Nanobody design against a Deinococcus uracil-DNA glycosylase-like domain-containing protein

Target sequence, possibly a single domain of the protein: METRALKSEAVRQARLGQVSAPHVEPLNRWVEEQSGEGRWLPYFDPADGGLSARVLLLLESPGPAVSRTRFASMDNPDGTAENLRCLLHLSGLRRADVALWNAVPWQMSEGGVVSPRPAQYAEAAPLTRQVLEQMPHLRVVVLVGRHAERAWPLVGSPLPTLACPHPSPQNFVSRREAAVRALGALVEARKMLSGQEKGATPLPEK

Starting nanobody (VHH): QVQLVESGGGLVQAGGSLRLSCAASGSITDDLRRGWYRQAPGKQRELVAAIRVDEPIYYADSVKGRFTLSRDNAKNTVYLQMNSLKPEDTAVYYCNVLDFKIYWGQGTQVTVSS

Predicted starting complex, target first:
Amino acid sequence: METRALKSEAVRQARLGQVSAPHVEPLNRWVEEQSGEGRWLPYFDPADGGLSARVLLLLESPGPAVSRTRFASMDNPDGTAENLRCLLHLSGLRRADVALWNAVPWQMSEGGVVSPRPAQYAEAAPLTRQVLEQMPHLRVVVLVGRHAERAWPLVGSPLPTLACPHPSPQNFVSRREAAVRALGALVEARKMLSGQEKGATPLPEK
Amino acid sequence: QVQLVESGGGLVQAGGSLRLSCAASGSITDDLRRGWYRQAPGKQRELVAAIRVDEPIYYADSVKGRFTLSRDNAKNTVYLQMNSLKPEDTAVYYCNVLDFKIYWGQGTQVTVSS
């Protein structure tokens, strides 16, 4: 399993050429409609499930790597993305089953990471509602970290949720059970997909 | 608003050369990523070459040594010099600019006959 794939310019460029692939095209067209000079949203990653996603992973806001990679992606060259990619693999969830989103989805100021202000969460909530409306197969939203948990009520969605500890390297070092609980949340999300398919062929194991 | 116009495509015999141009209209900065992609019938769009001011020029393995990307900032134009063309280079060639979104040209056909 490869991590930090978007560190490579060749991989970034190839993936930018795929933003219009059928499973992500309507989502990425919408992303471009919400983007403008001075404030833009990262693309949905063509390596993930797009319109077919059954699990939404909701984080706080884009990290600084997004300025270079332009994707909301577990392949971004940062420790949070790497840990999330590894946890997804261990959980048995497939990338085709998931999509990533951020509670405040636009790139924050270049040159530093600034936590979103409360007004920005409120401003962003309608964007999350519009994302959910485009993903009719979602069964569960995994709230990744406390900021995502605090933002979710503003969205007003009836989808079931699971809380997941933030998978930053710092959090995993300072809270030794966080990695186990984060894996547990993703395993529970996977089990919910099997329960929703009662009487149908189970998802293939890899 | 950015508009891109490709030119320079056409029919050429194998071993021949073409130079594609991509002129940008509108206000763009010199630091934006510019690229060339191509799409053959029935295939996915693939990266050919890309340039950004602070990074080495990228070339796909299939075109390294044969294609050269260059930029003329005074004209807001990037060029793709294509030498030693092969039938498998036949495709519609698109240029792009990555700003807050991707702007694409309408494409120019390159056909390489054997």

The site combines target helix residues, including Glu9, Arg12, Gln13, Leu16 and Glu32, with loop residues such as Ser35, Trp40, Tyr43 and Arg70. The starting binder sets CDR1, CDR2 and framework side chains around target Gln13, while CDR3 reaches from target Leu16 to the loops. Numbering is sequential along each chain and follows no antibody scheme. All structures and mutation effects are computed predictions, not measurements. Each round mutates the parent, the best design so far.

Round 1. Ala50→Leu + Asp99→Ile underperforms the parent in silico. In the parent, Ala50 of CDR2 rests against target Gln13, and Asp99 of CDR3 makes a backbone hydrogen bond to target Arg70. Leucine may crowd the helix, but the variant cannot be placed reliably, and neither mutation is isolated.

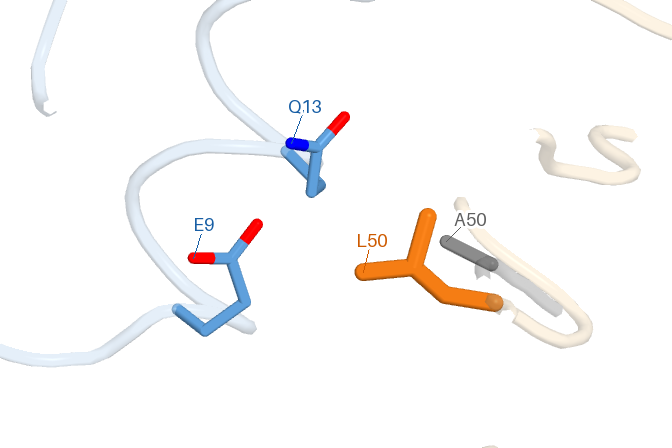
Ala50→Leu near target Glu9 and Gln13, with the old side chain gray, the new one orange and target residues blue. Dashes in these pictures mark polar contacts in a single prediction; a bond that most other predictions lack is treated as absent in the text.

Round 2. Lys101→Arg is a predicted loss. This CDR3 lysine lies against target Glu32, and its replacement leaves the binding mode uncertain. Both side chains are positive, so the cause may be arginine's broader head group.

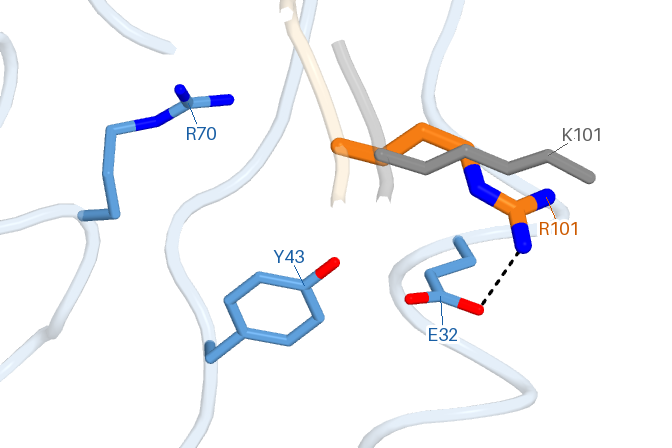
Lys101→Arg with target Glu32, Tyr43 and Arg70.

Round 3. Phe100→Gly + Ile102→Val comes out far behind in the prediction. Phe100 covers target Ser35, Gly36 and Trp40, while Ile102 fits against target Leu16, Val19 and Tyr43. Trimming both plausibly removes too much nonpolar surface from this parent's CDR3, and no dependable pose remains.

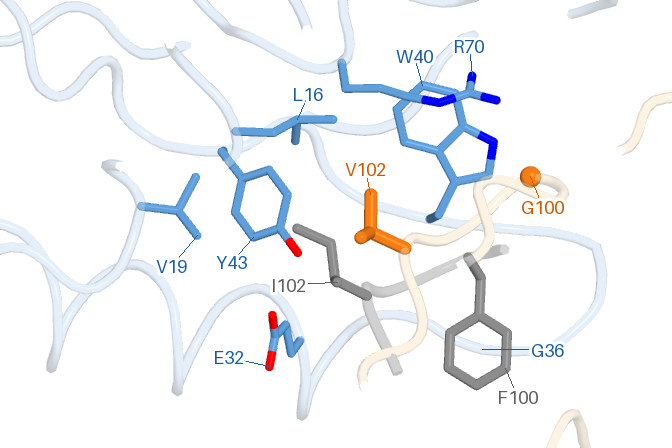
Phe100→Gly + Ile102→Val among target Leu16, Val19, Trp40 and Tyr43.

Round 4. Glu55→Phe + Tyr58→Asn leaves computed binding about level, and the parent stays. In CDR2, Glu55 gives up both a salt bridge to target Arg68 and an unfavorable approach to target Glu9, and phenylalanine only grazes target Arg12. Position 58 still touches target Ala10, while binder Arg52 trades a like-charge contact with target Arg68 for a salt bridge to target Glu9. These changes may cancel.

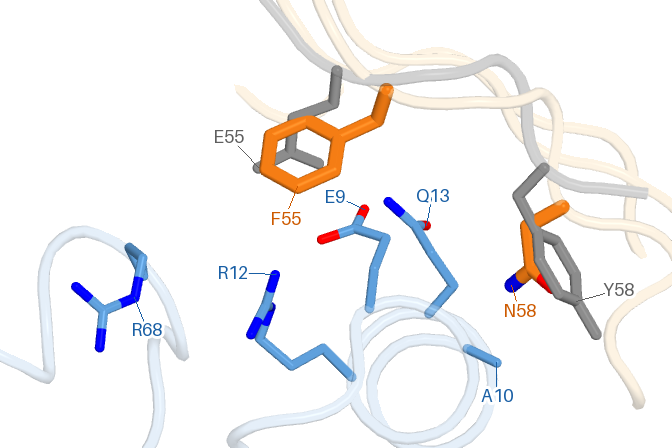
Glu55→Phe + Tyr58→Asn with target Glu9, Ala10, Arg12 and Arg68.

Round 5. Asp99→Ala outperforms the parent in silico and is carried forward. The backbone hydrogen bond to target Arg70 survives, as it needs no particular side chain, and binder Phe100 gains contact with target Glu37. A small, neutral residue may let CDR3 settle better against the target loops.

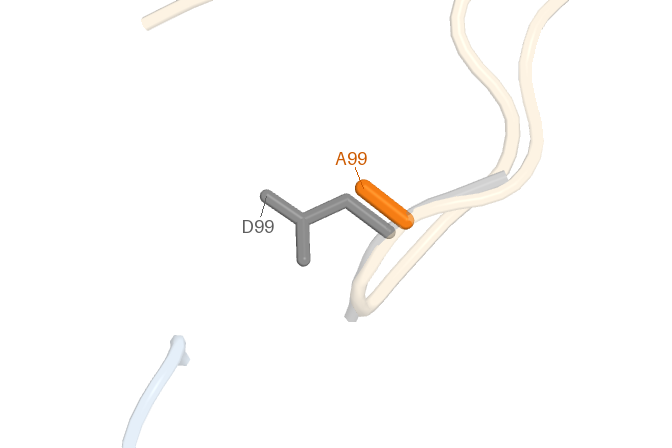
Asp99→Ala, with no target residue close enough to be drawn.

Round 6. With Lys101→Arg on the new parent, computed binding goes down sharply. Lysine again leans on target Glu32, and the arginine variant again has no trustworthy placement. Positive charge alone appears insufficient here.

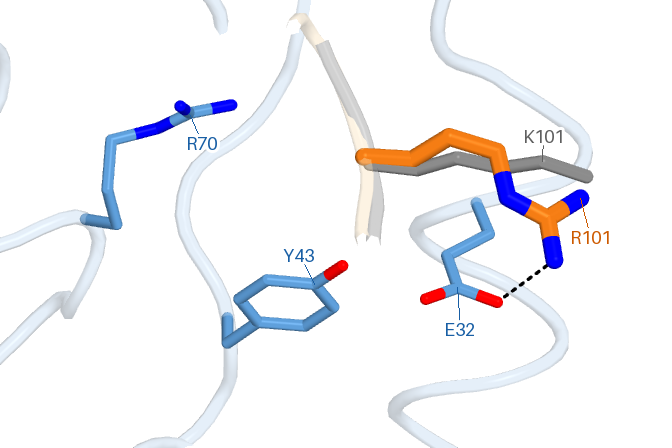
Lys101→Arg beside target Glu32, Tyr43 and Arg70.

Round 7. Ala50→Lys + Ile102→Val is expected to be a much weaker binder. A long, charged side chain replaces the methyl group facing target Gln13, and valine shortens the reach toward target Leu16, Val19 and Tyr43. Either could be responsible, and the modelled complex is too uncertain to say.

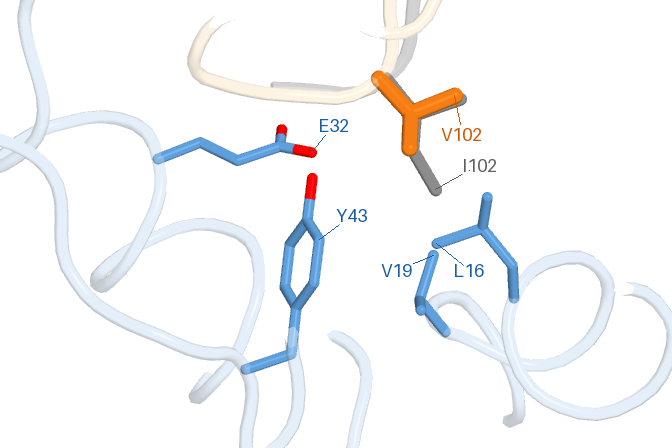
Ile102→Val with target Leu16, Val19, Glu32 and Tyr43.

Round 8. Lys101→Arg + Ile102→Val gives a large predicted loss. Both positions contact target Glu32 in the parent, and the variant finds no convincing fit. Arginine alone costs this parent heavily in round 6, so the result says little about valine.

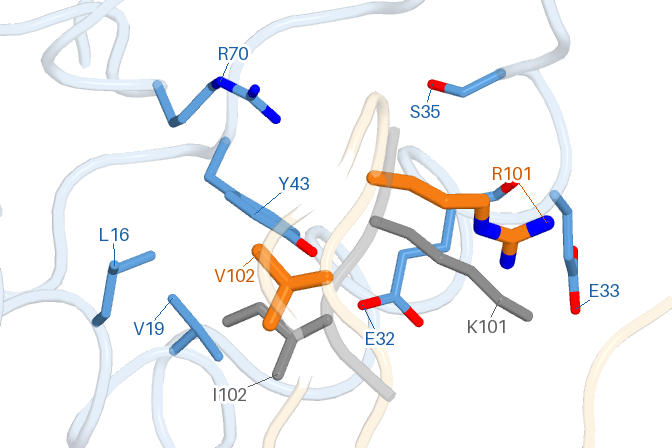
Lys101→Arg + Ile102→Val near target Leu16, Glu32, Ser35 and Tyr43.

Round 9. Leu98→Ser + Phe100→Tyr underperforms by a wide margin in silico. Leu98 sits against target Leu16 and Arg70, and Phe100 lies along target Ser35 to Glu37 and Trp40. Serine may leave a gap, or tyrosine's hydroxyl may fit poorly, but there is no reliable pose to distinguish these possibilities.

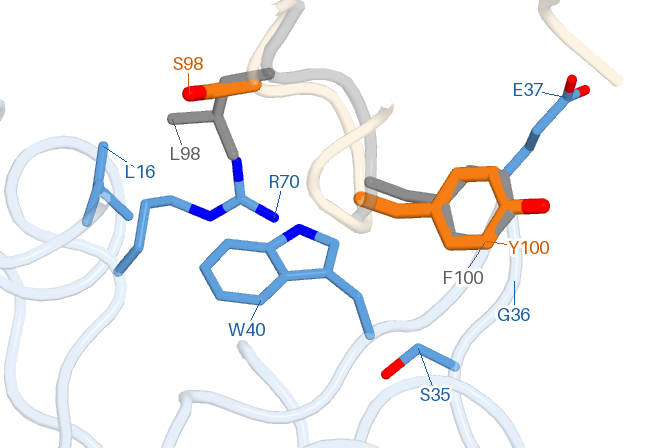
Leu98→Ser + Phe100→Tyr with target Leu16, Glu37, Trp40 and Arg70.

Round 10. Leu98→Glu + Ile102→Val comes out ahead in the prediction and becomes the parent. The pose shifts: Glu98 keeps contact with target Leu16 and forms a salt bridge to target Arg12, despite the nearby negative charge of target Glu9. Val102 touches target Tyr43 and Arg70, without isoleucine's backbone hydrogen bonds. Binder Lys101 gains a hydrogen bond to the backbone of target Ser35, while binder Tyr37 and Ala50 each lose a contact with target Gln13. The new charge pair may favor an arrangement that accommodates valine, although neither mutation can be credited alone.

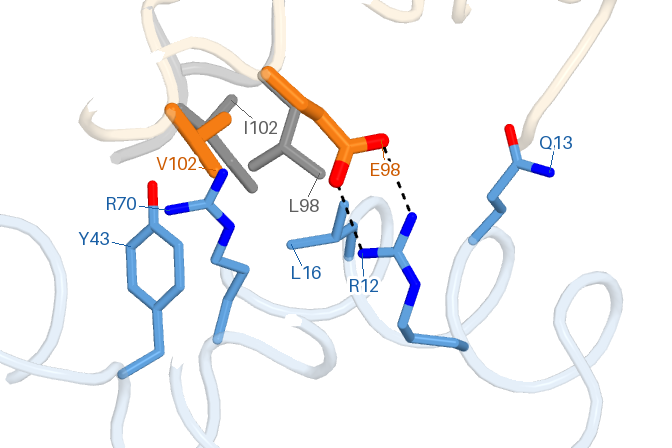
Leu98→Glu + Ile102→Val with target Arg12, Leu16, Tyr43 and Arg70, the old binder laid onto the new pose.

Round 11. Val102→Glu sends computed binding steeply down. Valine offers a nonpolar surface to target Tyr43 and Arg70, and the glutamate variant has no well-defined binding mode. Partly burying a carboxylate probably costs more than the neighboring arginine can repay.

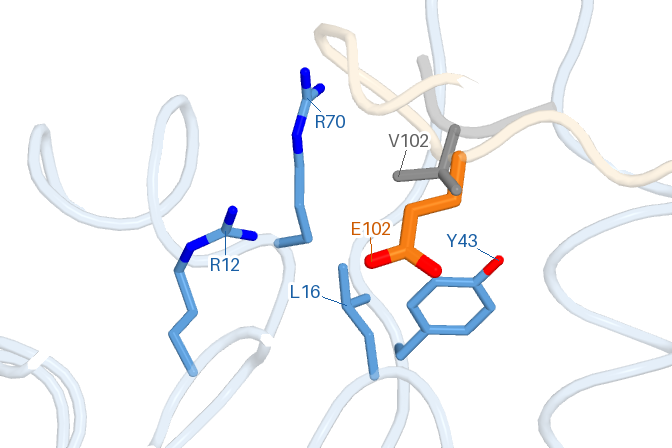
Val102→Glu laid onto the parent's pose, with target Arg12, Leu16, Tyr43 and Arg70.

Round 12. Arg33→Tyr falls far behind in the prediction. This CDR1 arginine forms a salt bridge to target Glu9 and touches target Gln13, though it lies near the like charge of target Arg12. The variant cannot be positioned with confidence. A rigid ring may fit badly against the helix while also forfeiting the salt bridge.

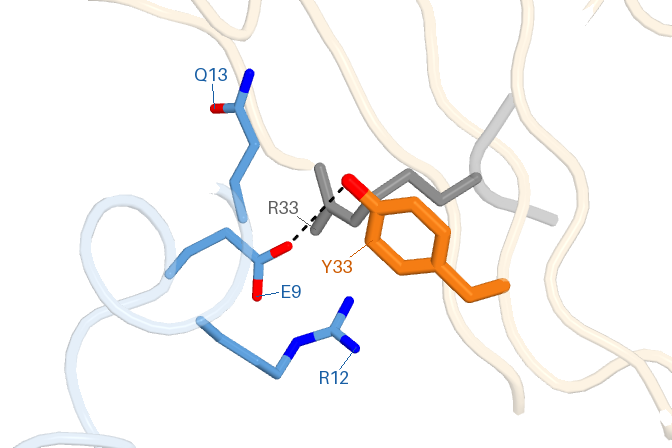
Arg33→Tyr facing target Glu9, Arg12 and Gln13.

Round 13. Arg33→Ile + Phe100→Gly is a predicted gain, and both mutations are kept. Ile33 only brushes the helix, giving up the salt bridge to target Glu9 along with the repulsion from target Arg12. Binder Arg52 now touches target Glu9 and hydrogen-bonds to target Gln13. Gly100 loses the ring's contacts with target Gly38, Arg39 and Trp40 but retains its backbone bond to target Arg70, whereas binder Ala99 loses its own. Binder Lys101 adds a bond to the backbone of target Glu32. The smaller residues may let their neighbors engage more closely, but their separate contributions are unknown.

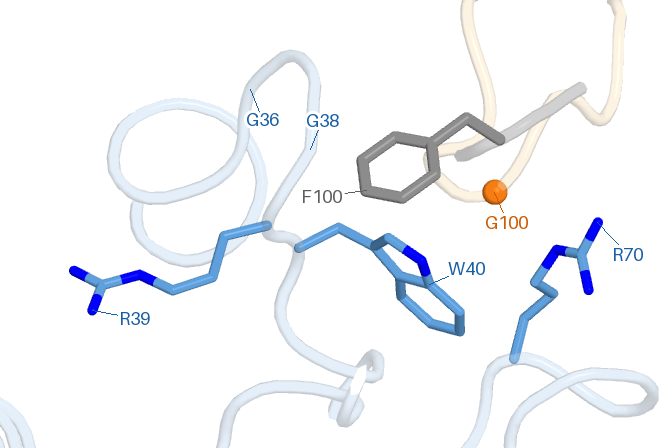
Phe100→Gly with target Gly38, Arg39, Trp40 and Arg70.

Round 14. Ile33→Gln + Lys101→Arg strongly underperforms in silico. Gln33 stays at the edge of contact, and Arg101 keeps the hydrogen bond to the backbone of target Ser35 but loses that to target Glu32. Binder Arg52 also releases target Glu9 and Gln13, and binder Gln1 loses its backbone bond to target Glu37. This thinner hydrogen-bond network may explain the drop.

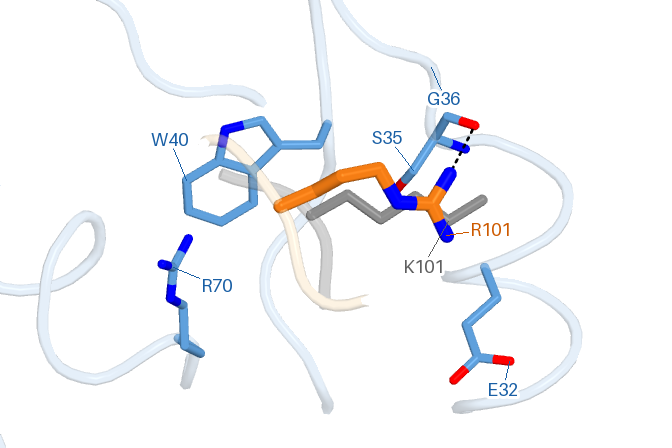
Lys101→Arg among target Glu32, Ser35, Trp40 and Arg70.

Round 15. Pro56→Ser + Lys101→Arg is expected to bind much more weakly. Neither residue at position 56 contacts the target consistently. Arg101 again misses the backbone of target Glu32, although it adds contact with target Gly36 and binder Glu98 gains a salt bridge to target Arg70. The lost bond may outweigh these additions, or removing proline may loosen CDR2.

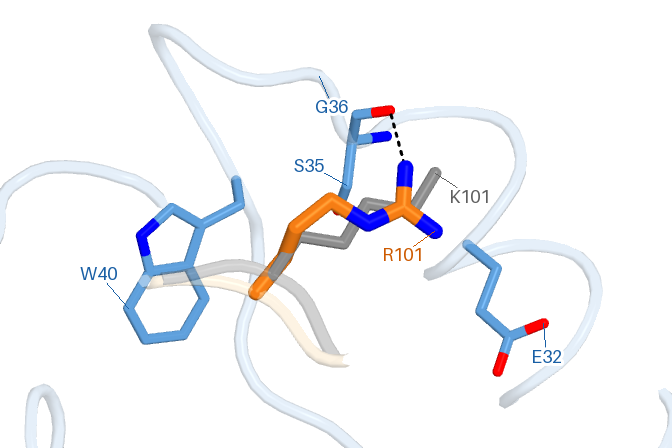
Lys101→Arg with target Glu32, Ser35, Gly36 and Trp40.

Round 16. Leu32→Ala + Ile33→Gln brings a large predicted loss. Binder position 32 has no persistent target contact before or after, and position 33 remains marginal. Binder Gln1 and Arg52 lose the same contacts as in round 14, which suggests an indirect effect of the shared glutamine, though it is never tested alone.

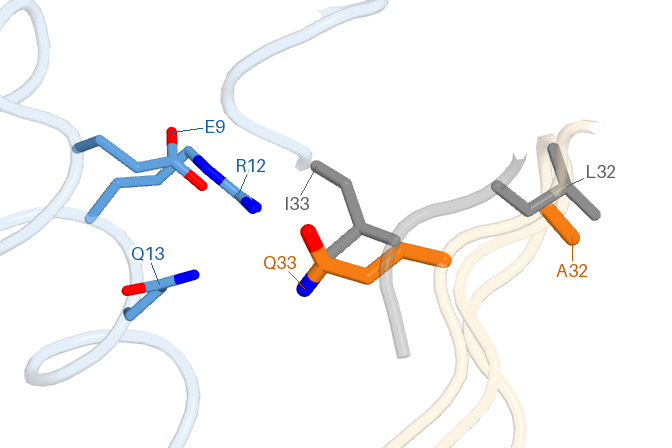
Leu32→Ala + Ile33→Gln near target Glu9, Arg12 and Gln13.

The best design comes from round 13 and carries Arg33→Ile + Leu98→Glu + Asp99→Ala + Phe100→Gly + Ile102→Val. It is expected to be a much stronger binder than the starting nanobody, and its interface is modelled with confidence.

Final sequence: QVQLVESGGGLVQAGGSLRLSCAASGSITDDLIRGWYRQAPGKQRELVAAIRVDEPIYYADSVKGRFTLSRDNAKNTVYLQMNSLKPEDTAVYYCNVEAGKVYWGQGTQVTVSS

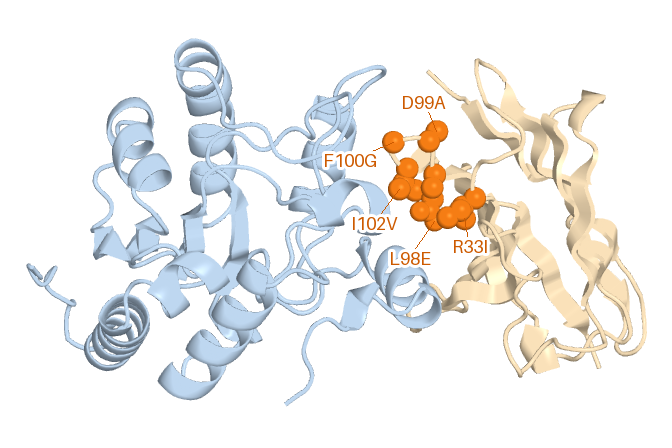
The final complex, with the target pale blue, the binder pale orange and side chains that differ from the start as orange spheres.

The predictions favor an interface shared between CDR3 and the framework. Binder Tyr37, Gln44, Arg45, Leu47 and Trp104 line the target helix from Gln13 to Gln18, helped by Arg52 of CDR2, though none of these is varied. In CDR3, the preferred combination has an acid at 98 to pair with target Arg12, a small neutral residue at 99, and glycine at 100 with its backbone bonded to target Arg70. Lysine at 101 reaches the backbone of target Glu32 and Ser35, and a compact nonpolar residue at 102 meets target Tyr43. In CDR1, isoleucine at 33 is favored alongside Gly100.

The predictions argue most directly against arginine at binder position 101, glutamate at 102 and tyrosine at 33. Glutamine at 33 and larger residues at 50 are also suspect, but appear only in pairs. Gly100 and Val102 come out behind together on the starting design, yet each later belongs to a predicted gain, so they are best kept with their partners, Ile33 and Glu98.